# Designing a minibinder against LafD

The target is LafD from Vibrio, and the sequence used here may cover just one domain of it.

Target sequence: MVSKHKVLTEQFRQLSQLIQIATQTADWDALKHHDLQLRELLASHKPYLNDPELATEIQRTKTVYANALNSLENELSKLQQEMSLVSAQLERATAYQLAMTMESTE

The binding site runs along the target's helices, roughly from W28 to Q97. It mixes nonpolar residues such as L31, L72, L76, M83 and L90 with charged ones such as D29, D35, R39 and E82.

The starting binder, 93 residues long: MDDRDKWKKLIKKIDELMKRFAGDPEVAEVWKRFFKKADKFAKKFEEILEIIEEKKKTPKIFDVFNGDDGDDDDEDKKKKKKKKKKDKKDEDD

Structure prediction before any mutation:
């Protein structure tokens, strides 16, 4: 029983670190894997999750996971902005091309 | 309107322009650059959106911490459909 809490603490710490690294390097495939590993760890150790000895590490893991989700949302918003920029560039290039090459067909 | 659909529409439009101006190498190169950029961003967008959508479907990580079930909407609808079963009990005795 004593080593069980130490093992779980280390597992949460390792997984939290992996989630942080995946987030910082924008390695979303890795983040997907770590999300599944975290879900499995939580589901298989549900009776221990309210244990005061694990509370600090679980809260740290929860914070790291929330930050990862926030980073995903920010990256998605950034990509939406890039779509708008590409669309604007496309409109300018199309208008220029229409003026220079296709105006004679009208 | 889904941003996934907006990316698909943008890529199709650029592809059409690439084909329209394929006979002009300088113009075709401009559209080819737009296609590469848009395609790369669309693939990244789809990858991230898949992760976010999967997380929303299964908020179990937060359920473990807070203990809430996000599927109650479907169960509430089914509960309202089940209030007719009371009439069968009266016929027994």
């Amino acid at each position: 029983m004593v080593s069980k809490h130490k093992v779980l603490t280390e597992q949460f710490r390792q997984l939290s670190q992996l989630i942080q690294i995946a987030t910082q390097t924008a390695d979303w495939d890795a983040l997907k894997h770590h999300d599944l590993q975290l879900r499995e760890l939580l589901a298989s150790h549900k009776p221990y999750l309210n244990d005061p000895e694990l509370a600090t590490e679980i809260q740290r893991t929860k914070t790291v996971y929330a930050n990862a989700l926030n980073s995903l949302e920010n990256e998605l918003s950034k990509l939406q902005q890039e779509m708008s920029l590409v669309s604007a560039q496309l409109e300018r290039a199309t208008a220029y091309q229409l003026a220079m090459t296709m105006e004679s067909t009208e | 309107m889904d941003d996934r659909d907006k990316w698909k529409k943008l890529i199709k439009k650029i592809d059409e322009l690439m084909k329209r101006f394929a006979g002009d190498p300088e113009v075709a190169e401009v559209w080819k650059r737009f296609f590469k950029k848009a395609d790369k961003f669309a693939k990244k967008f789809e990858e991230i959106l898949e992760i976010i959508e999967e997380k929303k479907k299964t908020p179990k990580i937060f359920d473990v911490f807070n203990g809430d079930d996000g599927d109650d909407d479907d169960e509430d609808k089914k509960k309202k459909k089940k209030k007719k079963k009371k009439d069968k009990k009266d016929e027994d005795d």

Every structure here, and every gain, loss or tie, is a computational estimate rather than a measurement. Each round makes one or more swaps in the baseline, the best design so far. Swaps always refer to binder residues.

## Round 1: E47Y

What happens when tyrosine replaces a glutamate in the binder's second helix?

Result: The swap is computed to be favorable and joins the baseline. E47 lies against target W28, but close to the like charge of target D29. Y47 keeps the W28 contact and hydrogen-bonds to both the side chain and backbone of D29. Trading repulsion for hydrogen bonding probably explains the gain, despite a lost salt bridge between binder E50 and target K32.

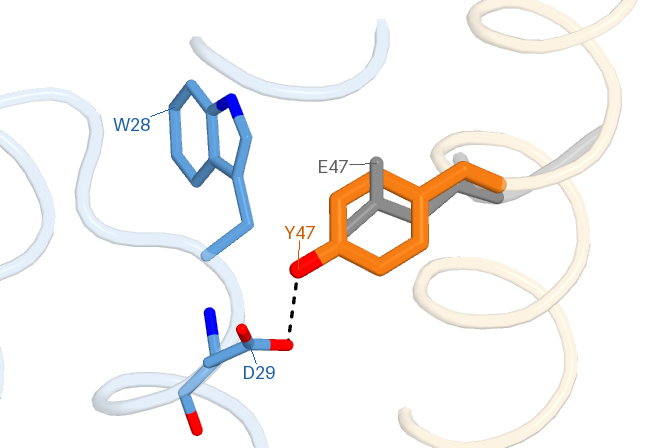
E47Y beside target W28 and D29, with the old side chain gray, the new one orange and target residues blue. Each close-up shows one of several predicted models, with close polar atoms joined by dashes; the text counts only contacts that most of the models share.

## Round 2: D3E, L10M, I48F, E54Q

How do these swaps, spread along the binder, fare together?

Result: They are expected to reduce affinity sharply, and the baseline stands. No reliable bound structure emerges, so the cause is uncertain. Phenylalanine may crowd the space I48 fills among target W28, L72, E75 and L76, while glutamine cannot keep E54's salt bridge to target R39.

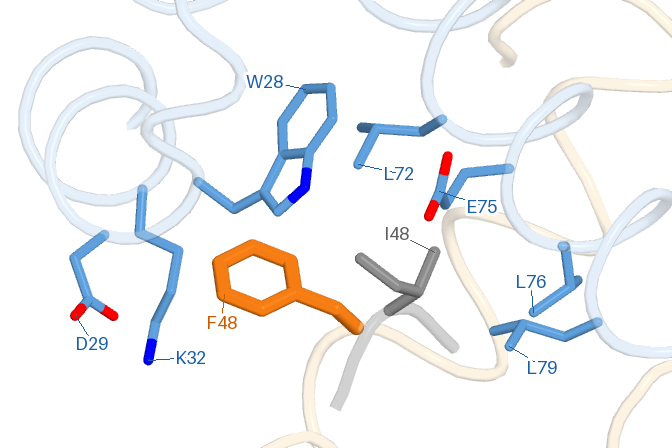
I48F overlaid on the earlier pose, near target W28, L72, E75 and L76.

## Round 3: A38G

Does a single methyl group in the second helix matter?

Result: Removing it is computed to be unfavorable, so alanine stays. A38 only grazes target V86, and glycine is similarly marginal. Elsewhere, binder L10, F21 and F41 lose their hold on target V86, Q97 and L79, respectively. Glycine's flexibility may loosen the helix and shift the interface.

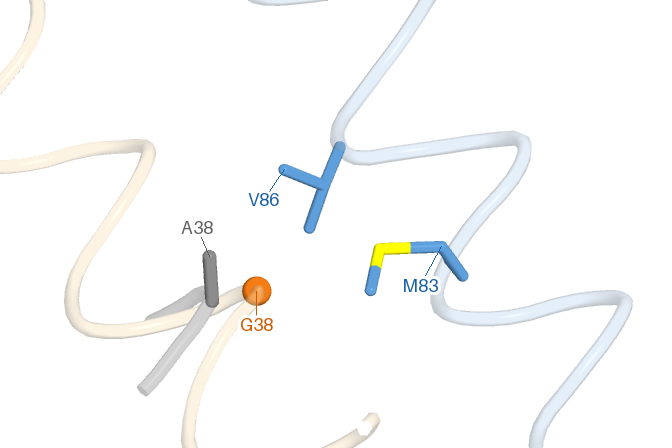
A38G next to target M83 and V86.

## Round 4: L17F, I48D, K55R, N66S

What follows from a set that includes aspartate at 48 and arginine at 55?

Result: A large drop in affinity is expected, and the set is discarded. The binder cannot be placed with confidence. I48D is a plausible culprit, since it puts a negative charge beside target leucines and E75, but it is not tested alone.

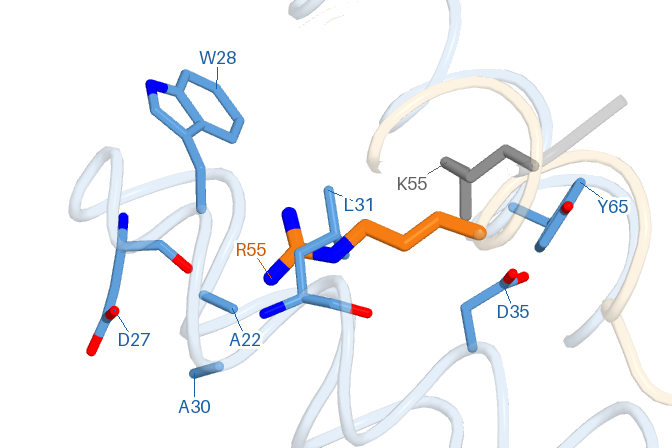
K55R superimposed on the earlier pose, near target L31, D35 and Y65.

## Round 5: F45Y, K55L, F62I, D63T

How does the binder respond to losing two charges and changing two phenylalanines?

Result: This combination is expected to enhance affinity greatly and becomes the baseline. L55 gives up lysine's salt bridge to target D35 and nestles against target L31, D35, Y65 and L69, a largely nonpolar patch that may suit leucine better. Y45 stays on target L76 and L79, I62 retains target L42 and K62 from phenylalanine's broader footprint, and T63 makes no lasting contact. The credit belongs to the set.

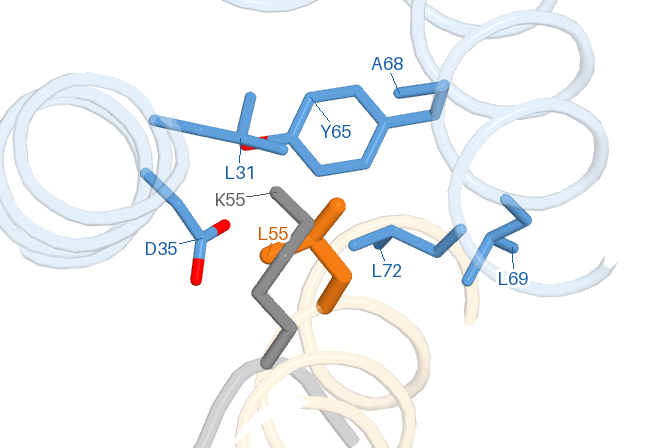
K55L among target L31, D35, Y65 and L69.

## Round 6: E54D

What does shortening this acidic side chain do?

Result: The swap is computed to be neutral and is not kept. D54 loses the salt bridge to target R39 but preserves a backbone hydrogen bond to it, suggesting that the bridge adds little.

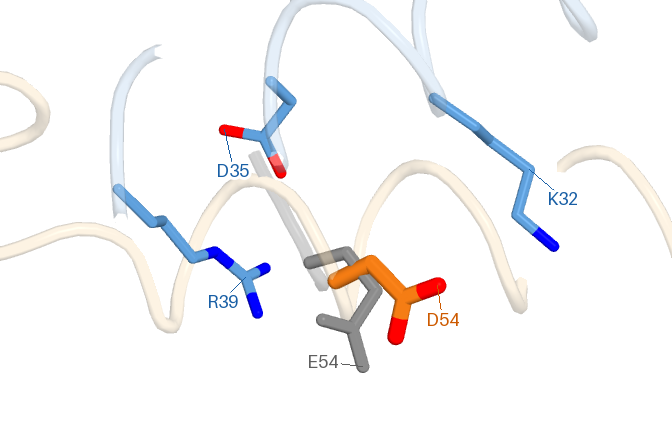
E54D near target K32, D35 and R39.

## Round 7: K37F, L55N, T58D, K80R

What comes of a set with asparagine at 55 and aspartate at 58?

Result: It is computed to be strongly unfavorable, leaving the baseline unchanged. Without a trustworthy pose, explanations are tentative. Asparagine brings a polar group into L55's patch. T58 hydrogen-bonds to target D35 and R39, and aspartate there could repel D35.

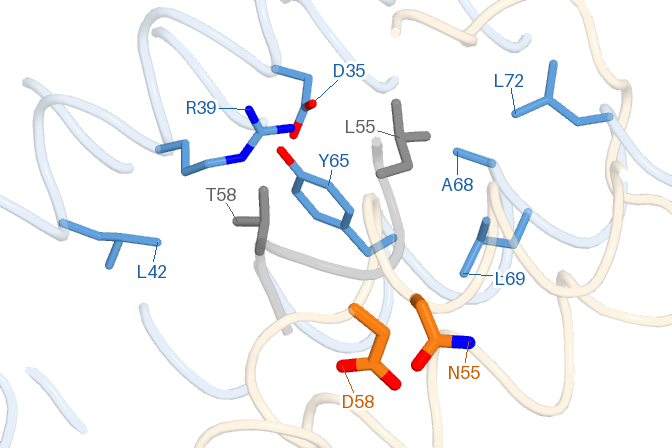
L55N and T58D overlaid on the earlier pose, near target D35, R39, Y65 and L69.

## Round 8: F41I, I52Y, E54D, F65L

What if the second helix trades two aromatic rings for one elsewhere, and E54 is shortened?

Result: Affinity is expected to be enhanced, and all four swaps carry forward. Y52 keeps isoleucine's contacts with target L72 and L76, reaches L69 and hydrogen-bonds to E73. That pairing of ring and hydroxyl may drive the gain, though it is not isolated. I41 exchanges target V86 for M83, L65 moves from target K46 and L49 to A66, and D54 behaves as before.

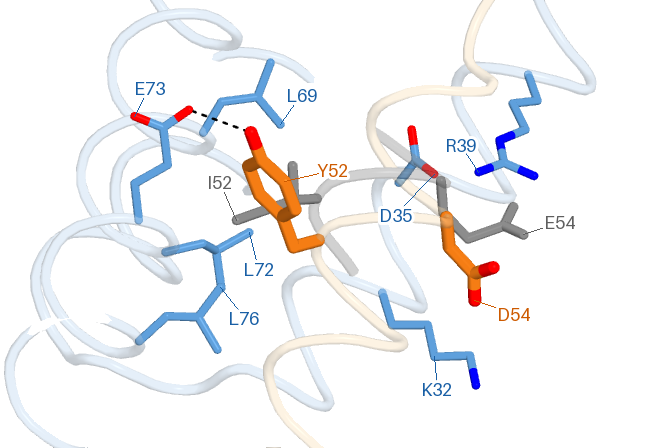
I52Y and E54D, with target R39, L69, L72, E73 and L76.

## Round 9: F21N, V27M, W31Y, N66T

How do changes around target Q97, plus one at binder position 66, play out?

Result: The set is computed to be favorable and forms the new baseline. N21 and Y31 both hydrogen-bond to target Q97, where their predecessors only packed, and M27 maintains valine's contact there. Polar partners plausibly suit this glutamine's amide. T66 also gains a contact with target L49, so the benefit may be shared.

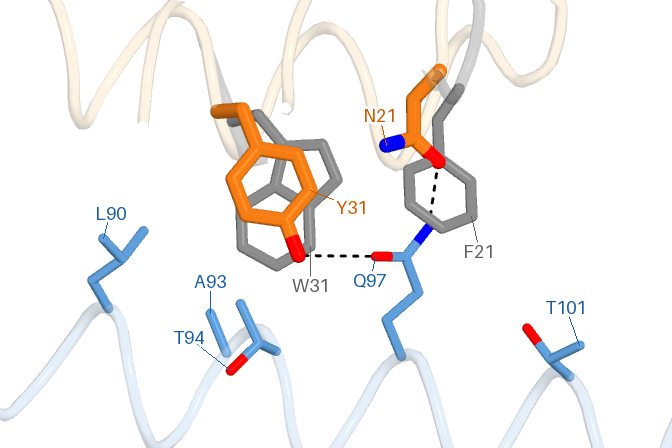
W31Y and F21N near target L90, T94 and Q97.

## Round 10: I41E, I48W, I51V, I62H

What is the effect of replacing four interface isoleucines?

Result: The swaps are expected to reduce affinity, and none is kept. E41 loses target L79 and M83, touching only the like-charged E82. W48 trades target L76 for L79, V51 no longer reaches target K32, and H62 lets go of target L42 and K62. Poorer nonpolar packing is the likely cost.

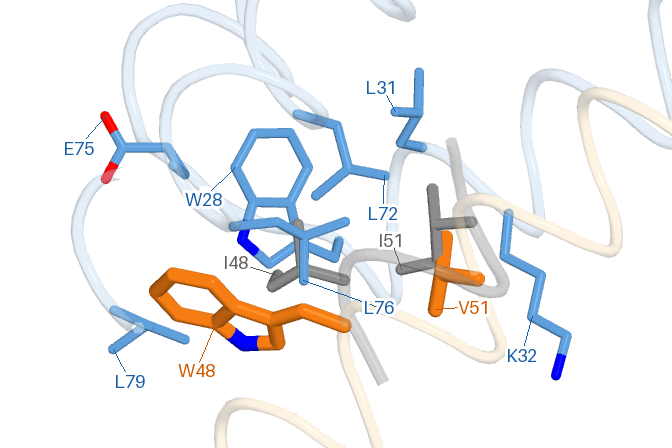
I48W and I51V near target W28, K32, L72, L76 and L79.

## Round 11: L49F

Does a larger side chain at binder position 49 make a difference?

Result: Affinity is expected to stay about the same, so leucine remains. Both residues rest on target L76, and the ring finds no additional partner.

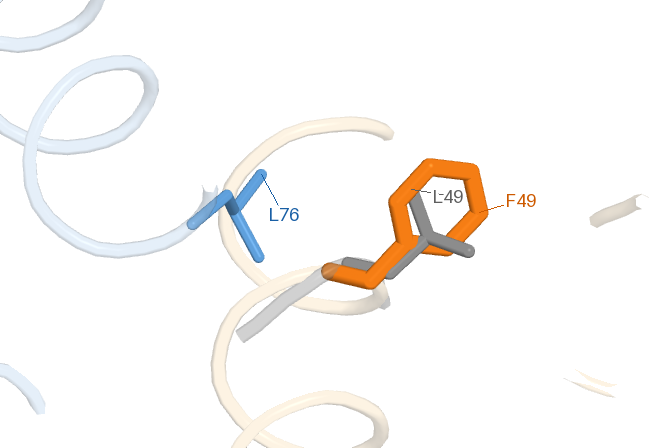
L49F beside target L76.

## Round 12: D74I

What about a nonpolar residue in the binder's third helix?

Result: The effect is computed to be neutral, and the baseline holds. Neither side chain engages the target consistently, which probably explains the tie.

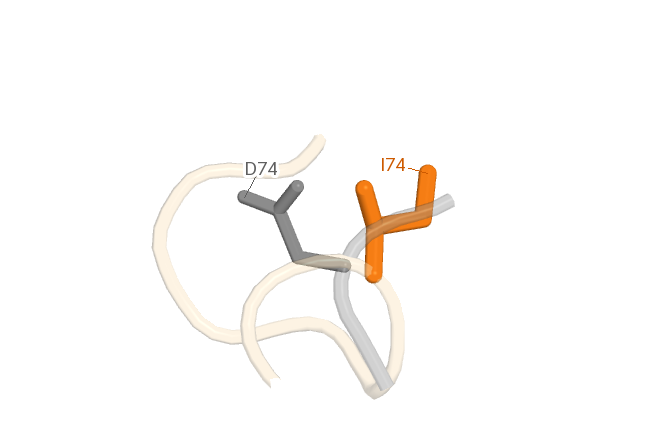
D74I, with no target residue close enough to be drawn.

## Round 13: N21Q, Y52H, I62V, L65V

How do four fairly conservative swaps add up?

Result: Together they are computed to be highly unfavorable and are dropped. The binder adopts a different pose. H52 leaves target L72, E73 and L76 for the region around Y65, Q21 lacks the hydrogen bond to target Q97, and both valines lose target L42. With everything shifted, no one swap can be blamed.

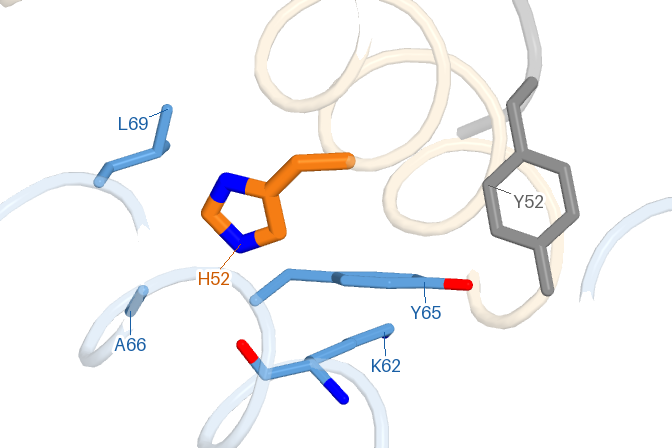
Y52H near target K62, Y65, A66 and L69, with the old binder laid onto the new pose.

## Round 14: L10M, I41F, Y52W, L55M

What do longer or bulkier side chains bring?

Result: Little change in affinity is expected, and the baseline is retained. W52 still hydrogen-bonds to target E73 but loses L76, while M55 matches leucine's contacts. M10 and F41 both add target V86, yet the broader contact brings no net gain.

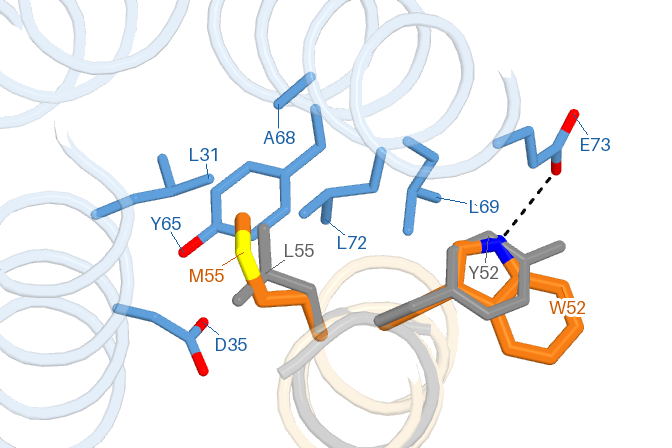
L55M and Y52W near target L31, D35, Y65, L69 and E73.

## Round 15: L10V, I41K, Y45H, L65R

What happens with a smaller residue at 10 and polar ones at 41, 45 and 65?

Result: Reduced affinity is expected, so the set is left behind. K41 forms a salt bridge with target E82 but abandons L79 and M83. V10 loses target M83, H45 loses target Q80, and R65 has no stable partner. The new bridge apparently cannot offset the lost packing.

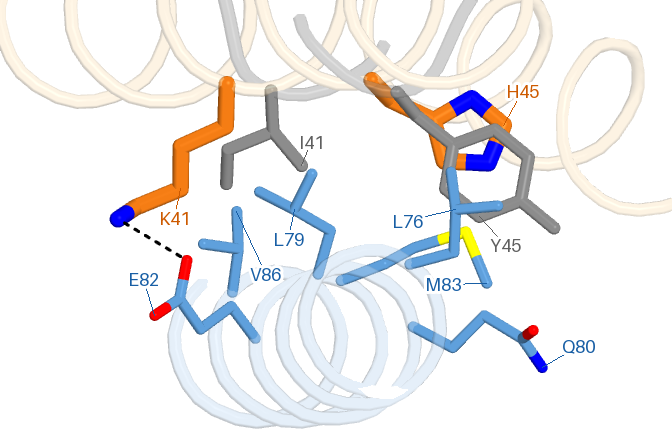
I41K and Y45H near target L76, L79, Q80, E82 and M83.

## Round 16: F34R, I41V, L55V, L65A

How does the binder handle arginine at 34 alongside three smaller side chains?

Result: This set is computed to be about neutral and is not adopted. V41 and V55 preserve their predecessors' contacts. R34 loses target L90 and A93, and A65 merely brushes the target. These losses may be minor, or balanced by a new salt bridge from binder K37 to target E82.

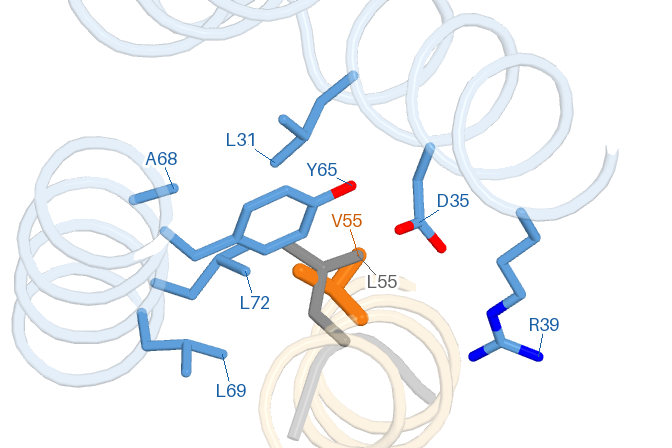
L55V among target L31, D35, Y65 and L69.

## What LafD wants from a binder

The best design combines rounds 1, 5, 8 and 9. It has a confidently modelled interface and is expected to bind far better than the starting binder.

Final sequence: MDDRDKWKKLIKKIDELMKRNAGDPEMAEVYKRFFKKADKIAKKYEYILEIYEDLKKTPKIITVLTGDDGDDDDEDKKKKKKKKKKDKKDEDD

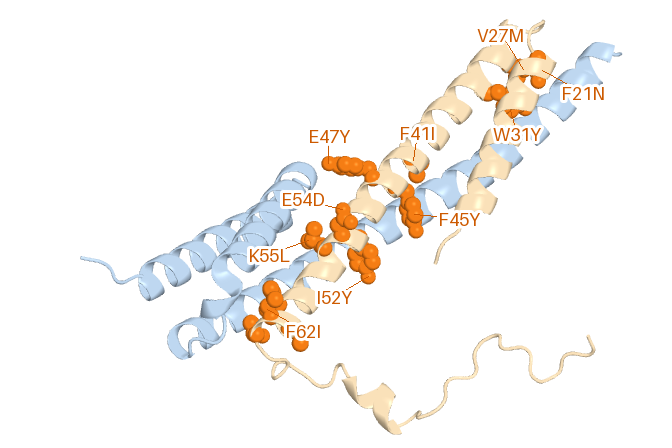
The final complex, with the target pale blue, the binder pale orange and side chains that differ from the start as orange spheres.

The predictions favor nonpolar packing along the binder's second helix: I41 on target L79 and M83, I48 and I51 around target W28, L55 on target L31 and Y65, and I62 on target L42. Positions 41 and 55 appear to accept several nonpolar sizes.

They also favor uncharged hydrogen-bonding side chains facing polar target residues: Y47 at D29, Y52 at E73, T58 at D35 and R39, and N21 and Y31 at Q97. Of these, only Y47 is tested alone.

The predictions argue against glutamate at 47 and glycine at 38. Less certainly, because the swaps come in groups, they discourage charge at 41, aspartate or bulky rings at 48, asparagine at 55 and aspartate at 58.